User: How does a small protein grip the side of a helix bundle, where greasy patches lie beside charged and polar groups? The target is a bacterial four-helix bundle protein, and the binder is an 85-residue minibinder.

Target sequence: MAVVHFYFALPNSTIAQVLGKQVLRSATSVGKHYREACRAKSSADFVSKLEGGLQKLDETGYWLELLQDAEIANADRIKPLAVETNELLSIFVSVVKSVKFPARA

Starting binder: SRPERELERLQRLYAEAARETRETGSTSSLKRVQAELERFIAENKDDPELVAQAGAPLLQALPFILAARYGREGSFFFGLLFPND

In silico complex, binder last:
Amino acid sequence: MAVVHFYFALPNSTIAQVLGKQVLRSATSVGKHYREACRAKSSADFVSKLEGGLQKLDETGYWLELLQDAEIANADRIKPLAVETNELLSIFVSVVKSVKFPARA
Amino acid sequence: SRPERELERLQRLYAEAARETRETGSTSSLKRVQAELERFIAENKDDPELVAQAGAPLLQALPFILAARYGREGSFFFGLLFPND
């Protein structure tokens, strides 16, 4: 998995390891919320779980920004992850809006 | 019922579109089915169970979209998204 390879490739410095673990934790939590949303039994449950995933995507973006701002590791390695995180966040927002505000049919 | 039959049709179209994306990398059919699912949600907004059932395929398309855009090995999130069977 690319997220595990990302973490493994980080420098051995204490700050890189702390921030990298936060990225790993929040990114895997996105997967958990995604899975729960896919199993939802009502629109309210679906939105609740997906909004939890949004919070973890936003958190993942934050940890990646800190890794970049601390000049830890290669910025070329961080930027693609941040771009994908933002894209996935936008998709989650769009899906939530489709369920919460469907009157745009 | 008619809405339930329409959802079954959309679920079959989703499965076909997902297979096409997996085999060819093209997301055009997936995007078309997503638009139909969004319309279905709008038309059935007062049935929370149907809305949730239609929402699931909207999310389940994401790993296929990520794999098509970034590659399975290049995507950060591809391996973390585990949809229902």
């Amino acid at each position: 998995m690319a997220v595990v390879h990302f973490y493994f490739a980080l420098p051995n410095s204490t700050i890189a390891q702390v921030l990298g673990k936060q990225v790993l934790r929040s990114a895997t939590s996105v997967g958990k919320h995604y899975r729960e949303a896919c199993r939802a039994k009502s629109s309210a449950d679906f939105v609740s779980k997906l909004e939890g995933g949004l919070q973890k995507l936003d958190e993942t973006g934050y940890w990646l920004e800190l890794l970049q701002d601390a000049e830890i590791a290669n910025a070329d390695r961080i930027k693609p992850l941040a771009v994908e995180t933002n894209e996935l966040l936008s998709i989650f927002v769009s899906v939530v809006k489709s369920v919460k505000f469907p009157a745009r049919a | 019922s008619r809405p339930e039959r329409e959802l079954e049709r959309l679920q079959r179209l989703y499965a076909e579109a997902a297979r096409e994306t997996r085999e060819t990398g093209s997301t055009s059919s997936l995007k078309r089915v997503q638009a139909e699912l969004e319309r279905f949600i709008a038309e059935n907004k007062d049935d929370p169970e149907l809305v949730a059932q239609a929402g699931a395929p909207l999310l389940q398309a994401l790993p296929f979209i990520l794999a098509a855009r970034y590659g399975r090995e290049g995507s950060f999130f591809f391996g973390l998204l585990f949809p229902n069977d």

Model: It has to cover the hydrophobic surface while leaving polar groups with partners or access to water. Here the binder's third helix lies along target Y34, L88, I91 and V95, and the loop after it reaches target V3, A27 and E84. Every structure and binding outcome here is computed, not measured. Each mutant is made from the incumbent, the best design so far, and compared with it.

User: Does T21N sacrifice binding strength?

Model: Yes, a great deal of predicted strength is sacrificed. Binder T21, in the first helix, has no steady target contact, and the mutant cannot be placed on the target with confidence. Contacts don't explain this, though asparagine may unsettle the binder's own fold. T21 stays.

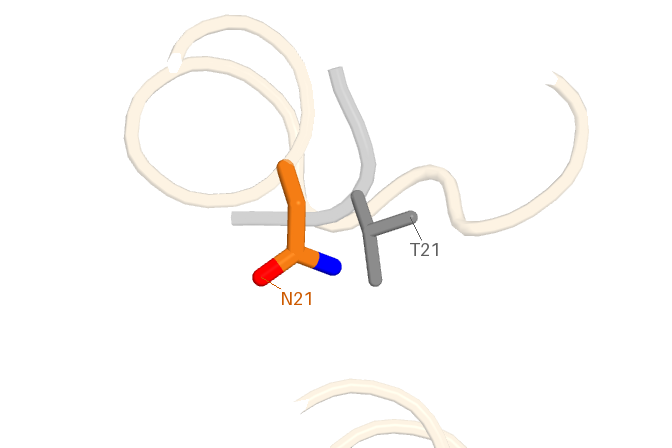
T21N, with no target residue near enough to draw; close-ups show the old side chain in gray, the new in orange and target residues in blue. These views use one predicted model apiece and draw its polar contacts as dashes; the text counts only contacts that most of the models share.

User: Does P57I/L80V render the binder less effective at binding the target?

Model: No, it is predicted to be more effective, and this mutant becomes the incumbent. Binder position 57, in the third helix, makes no steady target contact as either residue. In the loop, L80 touches target V3 and A27, whereas V80 touches V3 and T28. Binder L62 gains target Y34 and F76 gains target A2, while A42 loses target P102. Removing a proline may steady the helix, or valine may fit better, but neither change is tested alone.

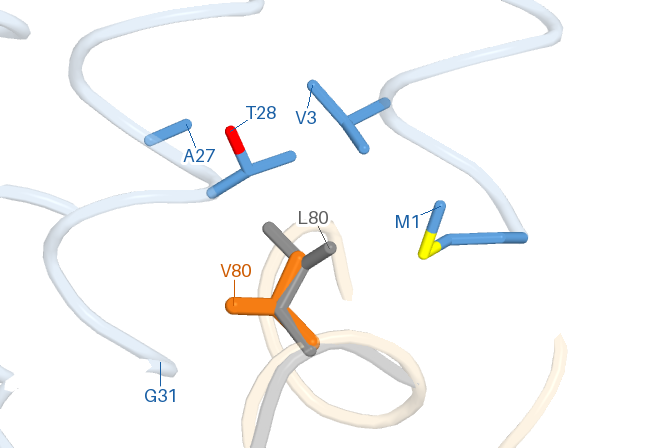
L80V with target M1, V3, A27, T28 and G31.

User: Is binding impaired by F64R?

Model: Not at all; modelled binding is enhanced, and R64 is carried forward. Neither residue at this third-helix position steadily touches the target. Nearby, binder P63 gains target L88 and I91 and L66 gains target E87, while L62 loses target Y34 and L88. The benefit is probably indirect, perhaps because arginine suits a water-facing position better than phenylalanine.

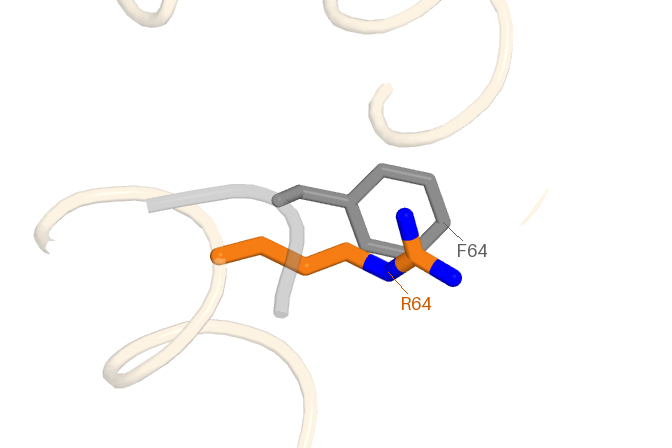
F64R, with no target residue close enough to be drawn.

User: Does Y70R give better affinity than the incumbent has?

Model: No, predicted affinity is about equal, so Y70 stays. This third-helix tyrosine rests against target E84 and hydrogen-bonds to target E87. Arginine forms a salt bridge with E87 instead, but binder R69 loses its own bridge to that glutamate, so one charge pair seems simply to replace another.

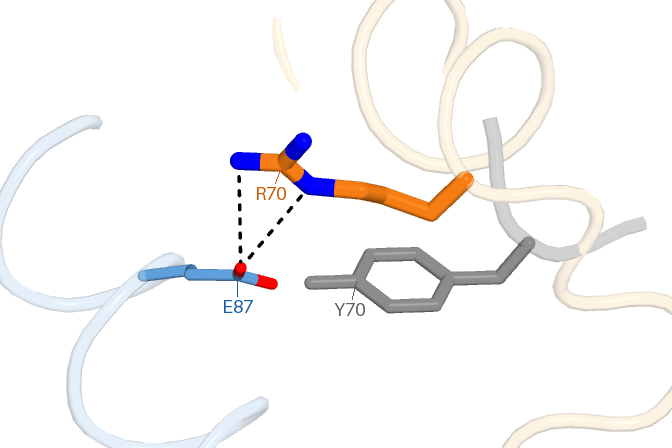
Y70R beside target E87, with the old binder laid onto the new pose.

User: Does L81I cost binding strength?

Model: Yes, computed strength falls, and L81 is retained. This binder loop leucine nestles against target Y34 and L88, whereas isoleucine shifts to target V30 and G31. Binder F82 picks up Y34, apparently without making up the loss. The two side chains are equally large, so the position of the branch probably matters.

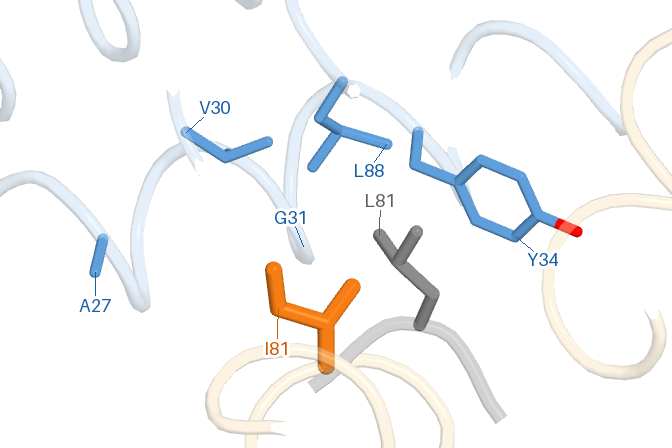
L81I with target A27, V30, G31, Y34 and L88.

User: Does L66M make the binder less effective?

Model: No, it is equally effective in the predictions, and L66 stays. From the third helix, leucine covers target E87, L88 and I91. Methionine keeps these and also reaches target E84, but brushing another polar residue seems to add little.

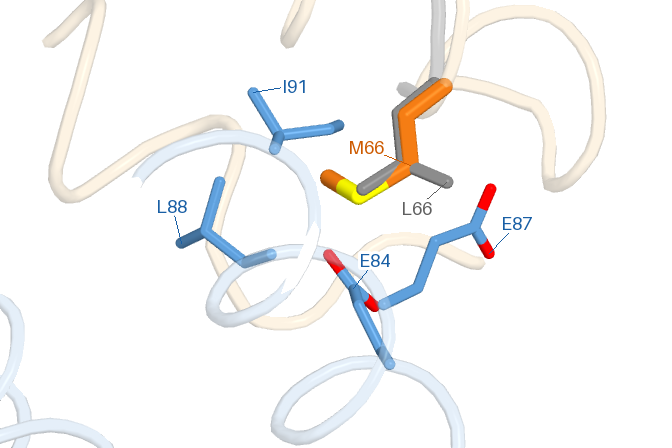
L66M with target E84, E87, L88 and I91.

User: Is binding impaired by F77L?

Model: No, it is predicted to be preserved, and the incumbent keeps F77. This binder loop ring sits among target A27, V30, L57, E84, T85 and L88. Leucine retains only the side-chain contacts with T85 and L88, along with the backbone hydrogen bond to E84. A smaller hydrophobic group appears to be enough.

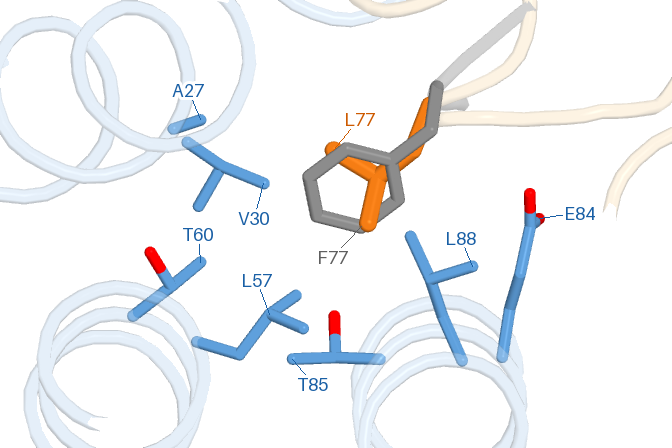
F77L with target A27, V30, L57, T60, E84, T85 and L88.

User: Does A52D improve on the incumbent's affinity?

Model: No, expected affinity is about equal, so A52 remains. Early in the third helix, this alanine touches target S42. Aspartate hydrogen-bonds to the side chain and backbone of target S43, but binder P48 loses its backbone bond to that serine and V51 loses touch with it. The gains and losses may cancel.

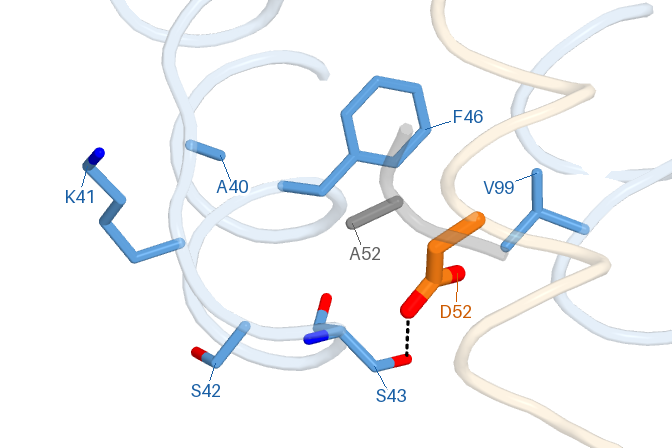
A52D with target A40, K41, S42, S43, F46 and V99.

User: Does L59F/R69M sacrifice binding strength?

Model: Yes, predicted strength drops sharply, and neither third-helix change is kept. Binder L59 fills a hollow lined by target Y34, C38, F46, L50, F92 and V95. Phenylalanine occupies much the same site, trading C38 for A37, while neighboring binder L58 loses target V95. M69 gives up arginine's salt bridge to target E87 and finds no steady partner. Crowding, the lost charge or both could be responsible.

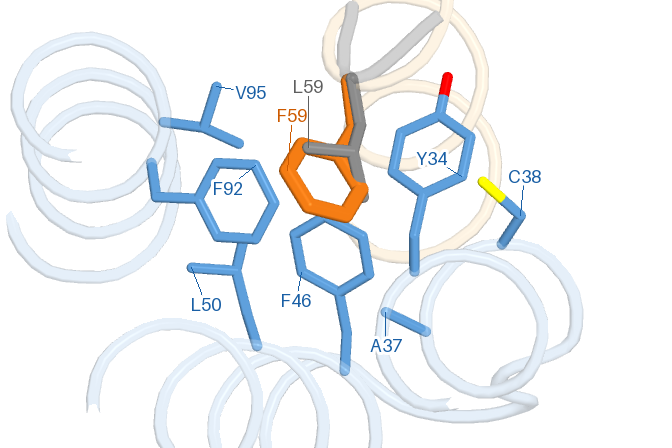
L59F with target Y34, A37, C38, F46, L50, F92 and V95.

User: Does E38D leave the binder less effective?

Model: Yes, it is modelled as less effective, so E38 stays. This glutamate in the binder's second helix only grazes target S98, while aspartate forms a hydrogen bond with it. That contact doesn't explain the decline. Aspartate's lower helix propensity might outweigh the new bond.

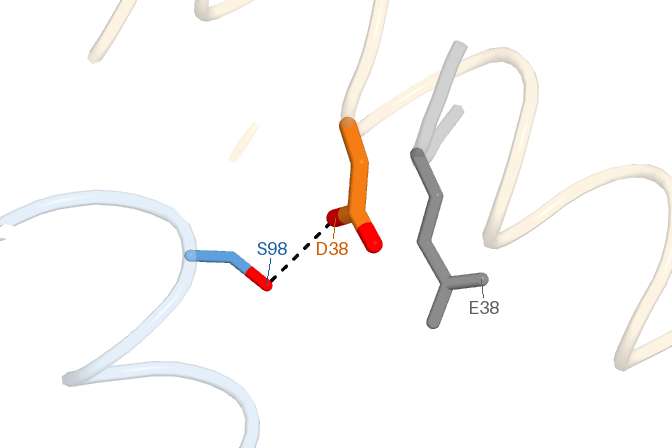
E38D beside target S98.

User: Is binding impaired by L58M?

Model: Yes, computed binding is impaired, and L58 is kept. Both residues touch target V95 from the third helix, but their neighbors shift. Binder L59 loses target F92 and P63 loses target L88 and I91, while L62 gains target Y34 and L88. With contacts moving both ways the cause is unclear, though leucine may seat the helix better than flexible methionine.

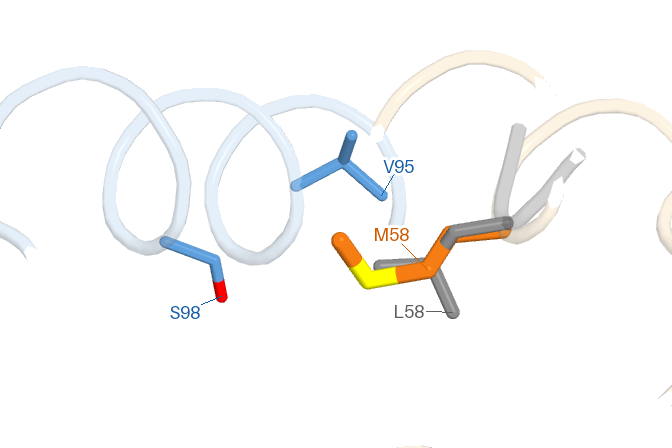
L58M with target V95 and S98.

User: Does P63S give better affinity than the incumbent has?

Model: Yes, predicted affinity is better, making this mutant the incumbent. In the middle of the third helix, proline touches target L88 and I91, whereas serine lies against target Y34. Binder Q60 gains target C38, E43 gains target A105 and F76 gains target A27, although the L59 backbone loses its hydrogen bond to Y34. Serine restores the backbone NH that proline lacks, which may let the helix settle more comfortably.

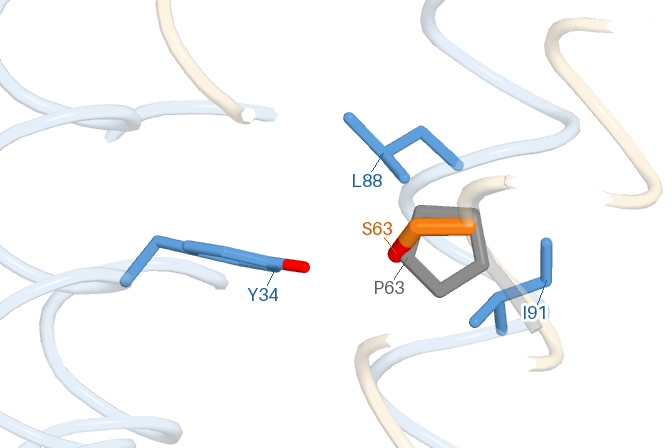
P63S with target Y34, L88 and I91.

User: Does L66I give up binding strength?

Model: No, modelled strength is preserved, and L66 stays. Isoleucine keeps leucine's contacts with target E87 and I91 but loses L88. Together with the methionine mutant, this suggests that the position accepts hydrophobic side chains of several shapes.

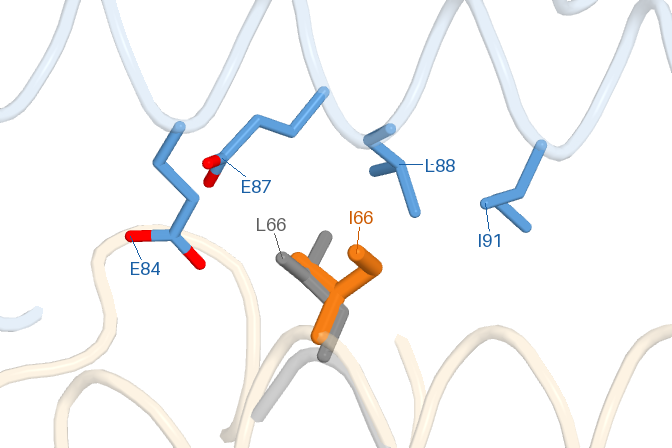
L66I with target E84, E87, L88 and I91.

User: Does F77Q render the binder less effective?

Model: Yes, it is predicted to be less effective, so F77 remains. Glutamine leaves the pocket around target V30, L57, T85 and L88 and moves toward target A2 and L81. It keeps the backbone bond to target E84 and adds hydrogen bonds to the backbones of target V3 and L81, but binder F76 loses target A2 and F6. Since leucine is tolerated, the likely problem is that a polar side chain leaves a greasy pocket unfilled.

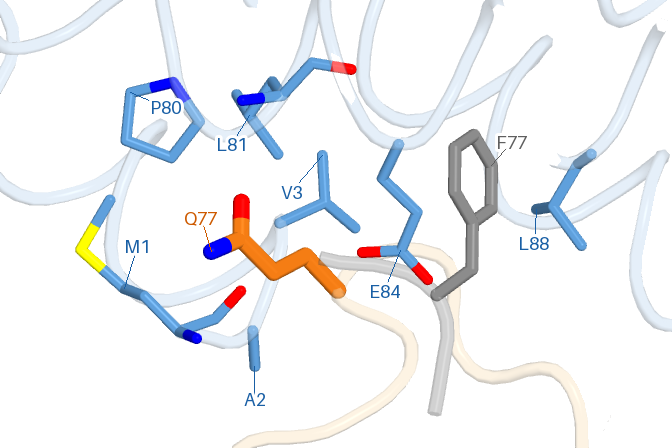
F77Q with target M1, A2, V3, P80, L81, E84 and L88.

User: Is binding impaired by E49Q?

Model: No, the prediction is that it's preserved, and E49 stays. Near the start of the third helix, glutamate and glutamine both only skim target K41. Opposite charges this loosely associated probably contribute little.

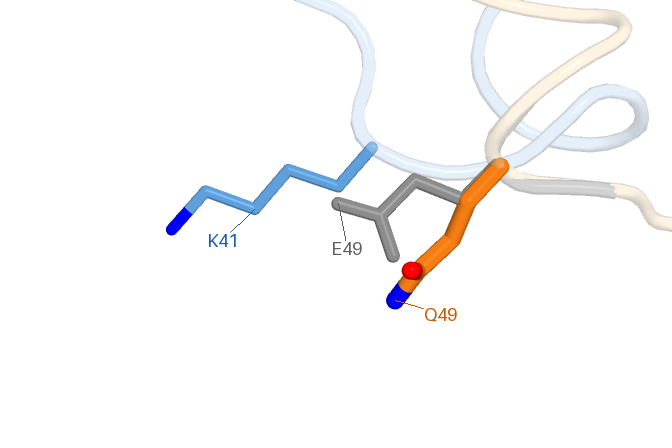
E49Q beside target K41.

User: Does Y70M bring better affinity than the incumbent's?

Model: No, computed affinity is about equal, and Y70 is retained. Methionine still leans on target E84 but cannot replace tyrosine's hydrogen bond to target E87. With arginine also tolerated, neither the ring nor that bond appears essential.

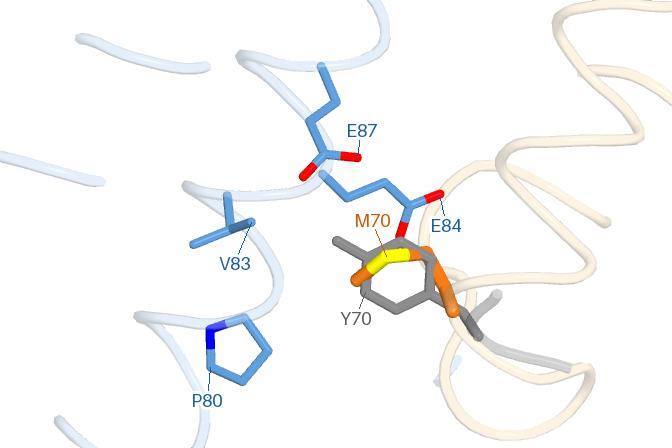
Y70M with target P80, V83, E84 and E87.

User: Does P48N sacrifice binding strength?

Model: No, predicted strength is preserved, and P48 stays. At the head of the third helix, both residues touch target S42 and form a backbone hydrogen bond with target S43. Asparagine adds a side-chain bond to S43, which may be worth little where water competes for the same groups.

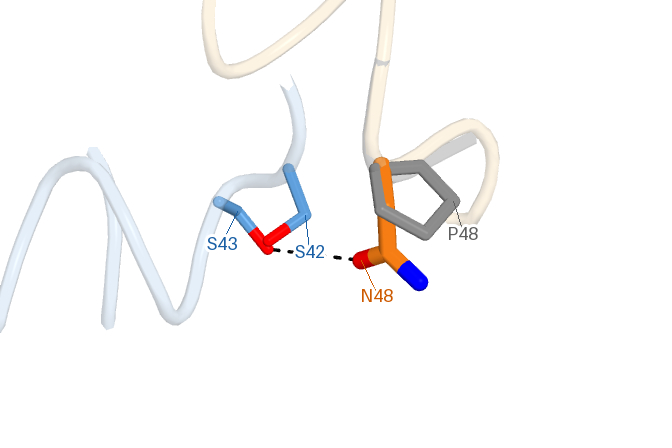
P48N with target S42 and S43.

User: Which design comes out best overall?

Model: The one carrying P57I/S63/R64/V80 in place of the starting residues, reached through P57I/L80V, F64R and P63S. It is predicted to bind far better than the starting design, and its interface is modelled with confidence.

Final binder: SRPERELERLQRLYAEAARETRETGSTSSLKRVQAELERFIAENKDDPELVAQAGAILLQALSRILAARYGREGSFFFGVLFPND

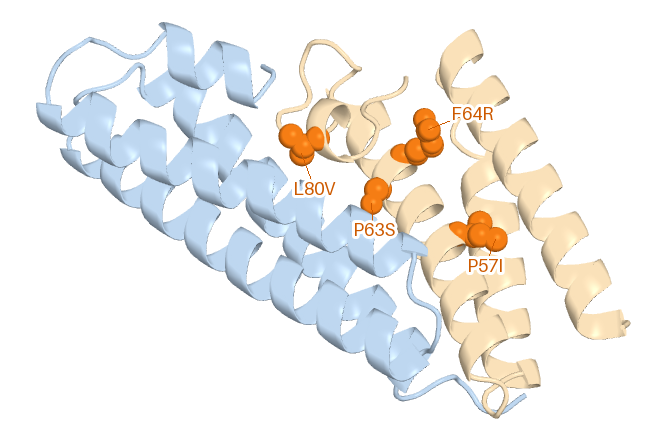
The final complex, with the target in pale blue, the binder in pale orange and side chains that differ from the start as orange spheres.

User: What does this target want from a binder?

Model: The predictions favor a helix and loop that cover its hydrophobic patches with well-fitting side chains. On the helix, binder L58 meets target V95, L59 fills the hollow around target F46, L50 and F92, and L62 and L66 cover target I91. Leucine is preferred to methionine at 58, while 66 accepts leucine, methionine or isoleucine. In the loop, F76 lies against target V3, F6 and V23, position 77 needs a hydrophobic group such as phenylalanine or leucine, and 81 prefers leucine to isoleucine against target Y34 and L88. Binder S75 and the backbone at 76 and 77 supply hydrogen bonds to target E84.

The predictions also favor serine over proline at binder 63, arginine over phenylalanine at 64, and I57 together with V80. The tested changes at binder 48, 49, 52 and 70 make little difference, so extra polar contacts at the edges offer no expected gain. They argue against glutamine at 77, aspartate at 38 and the L59F/R69M pair, and against assuming that a position away from the target, such as binder T21, is free to change.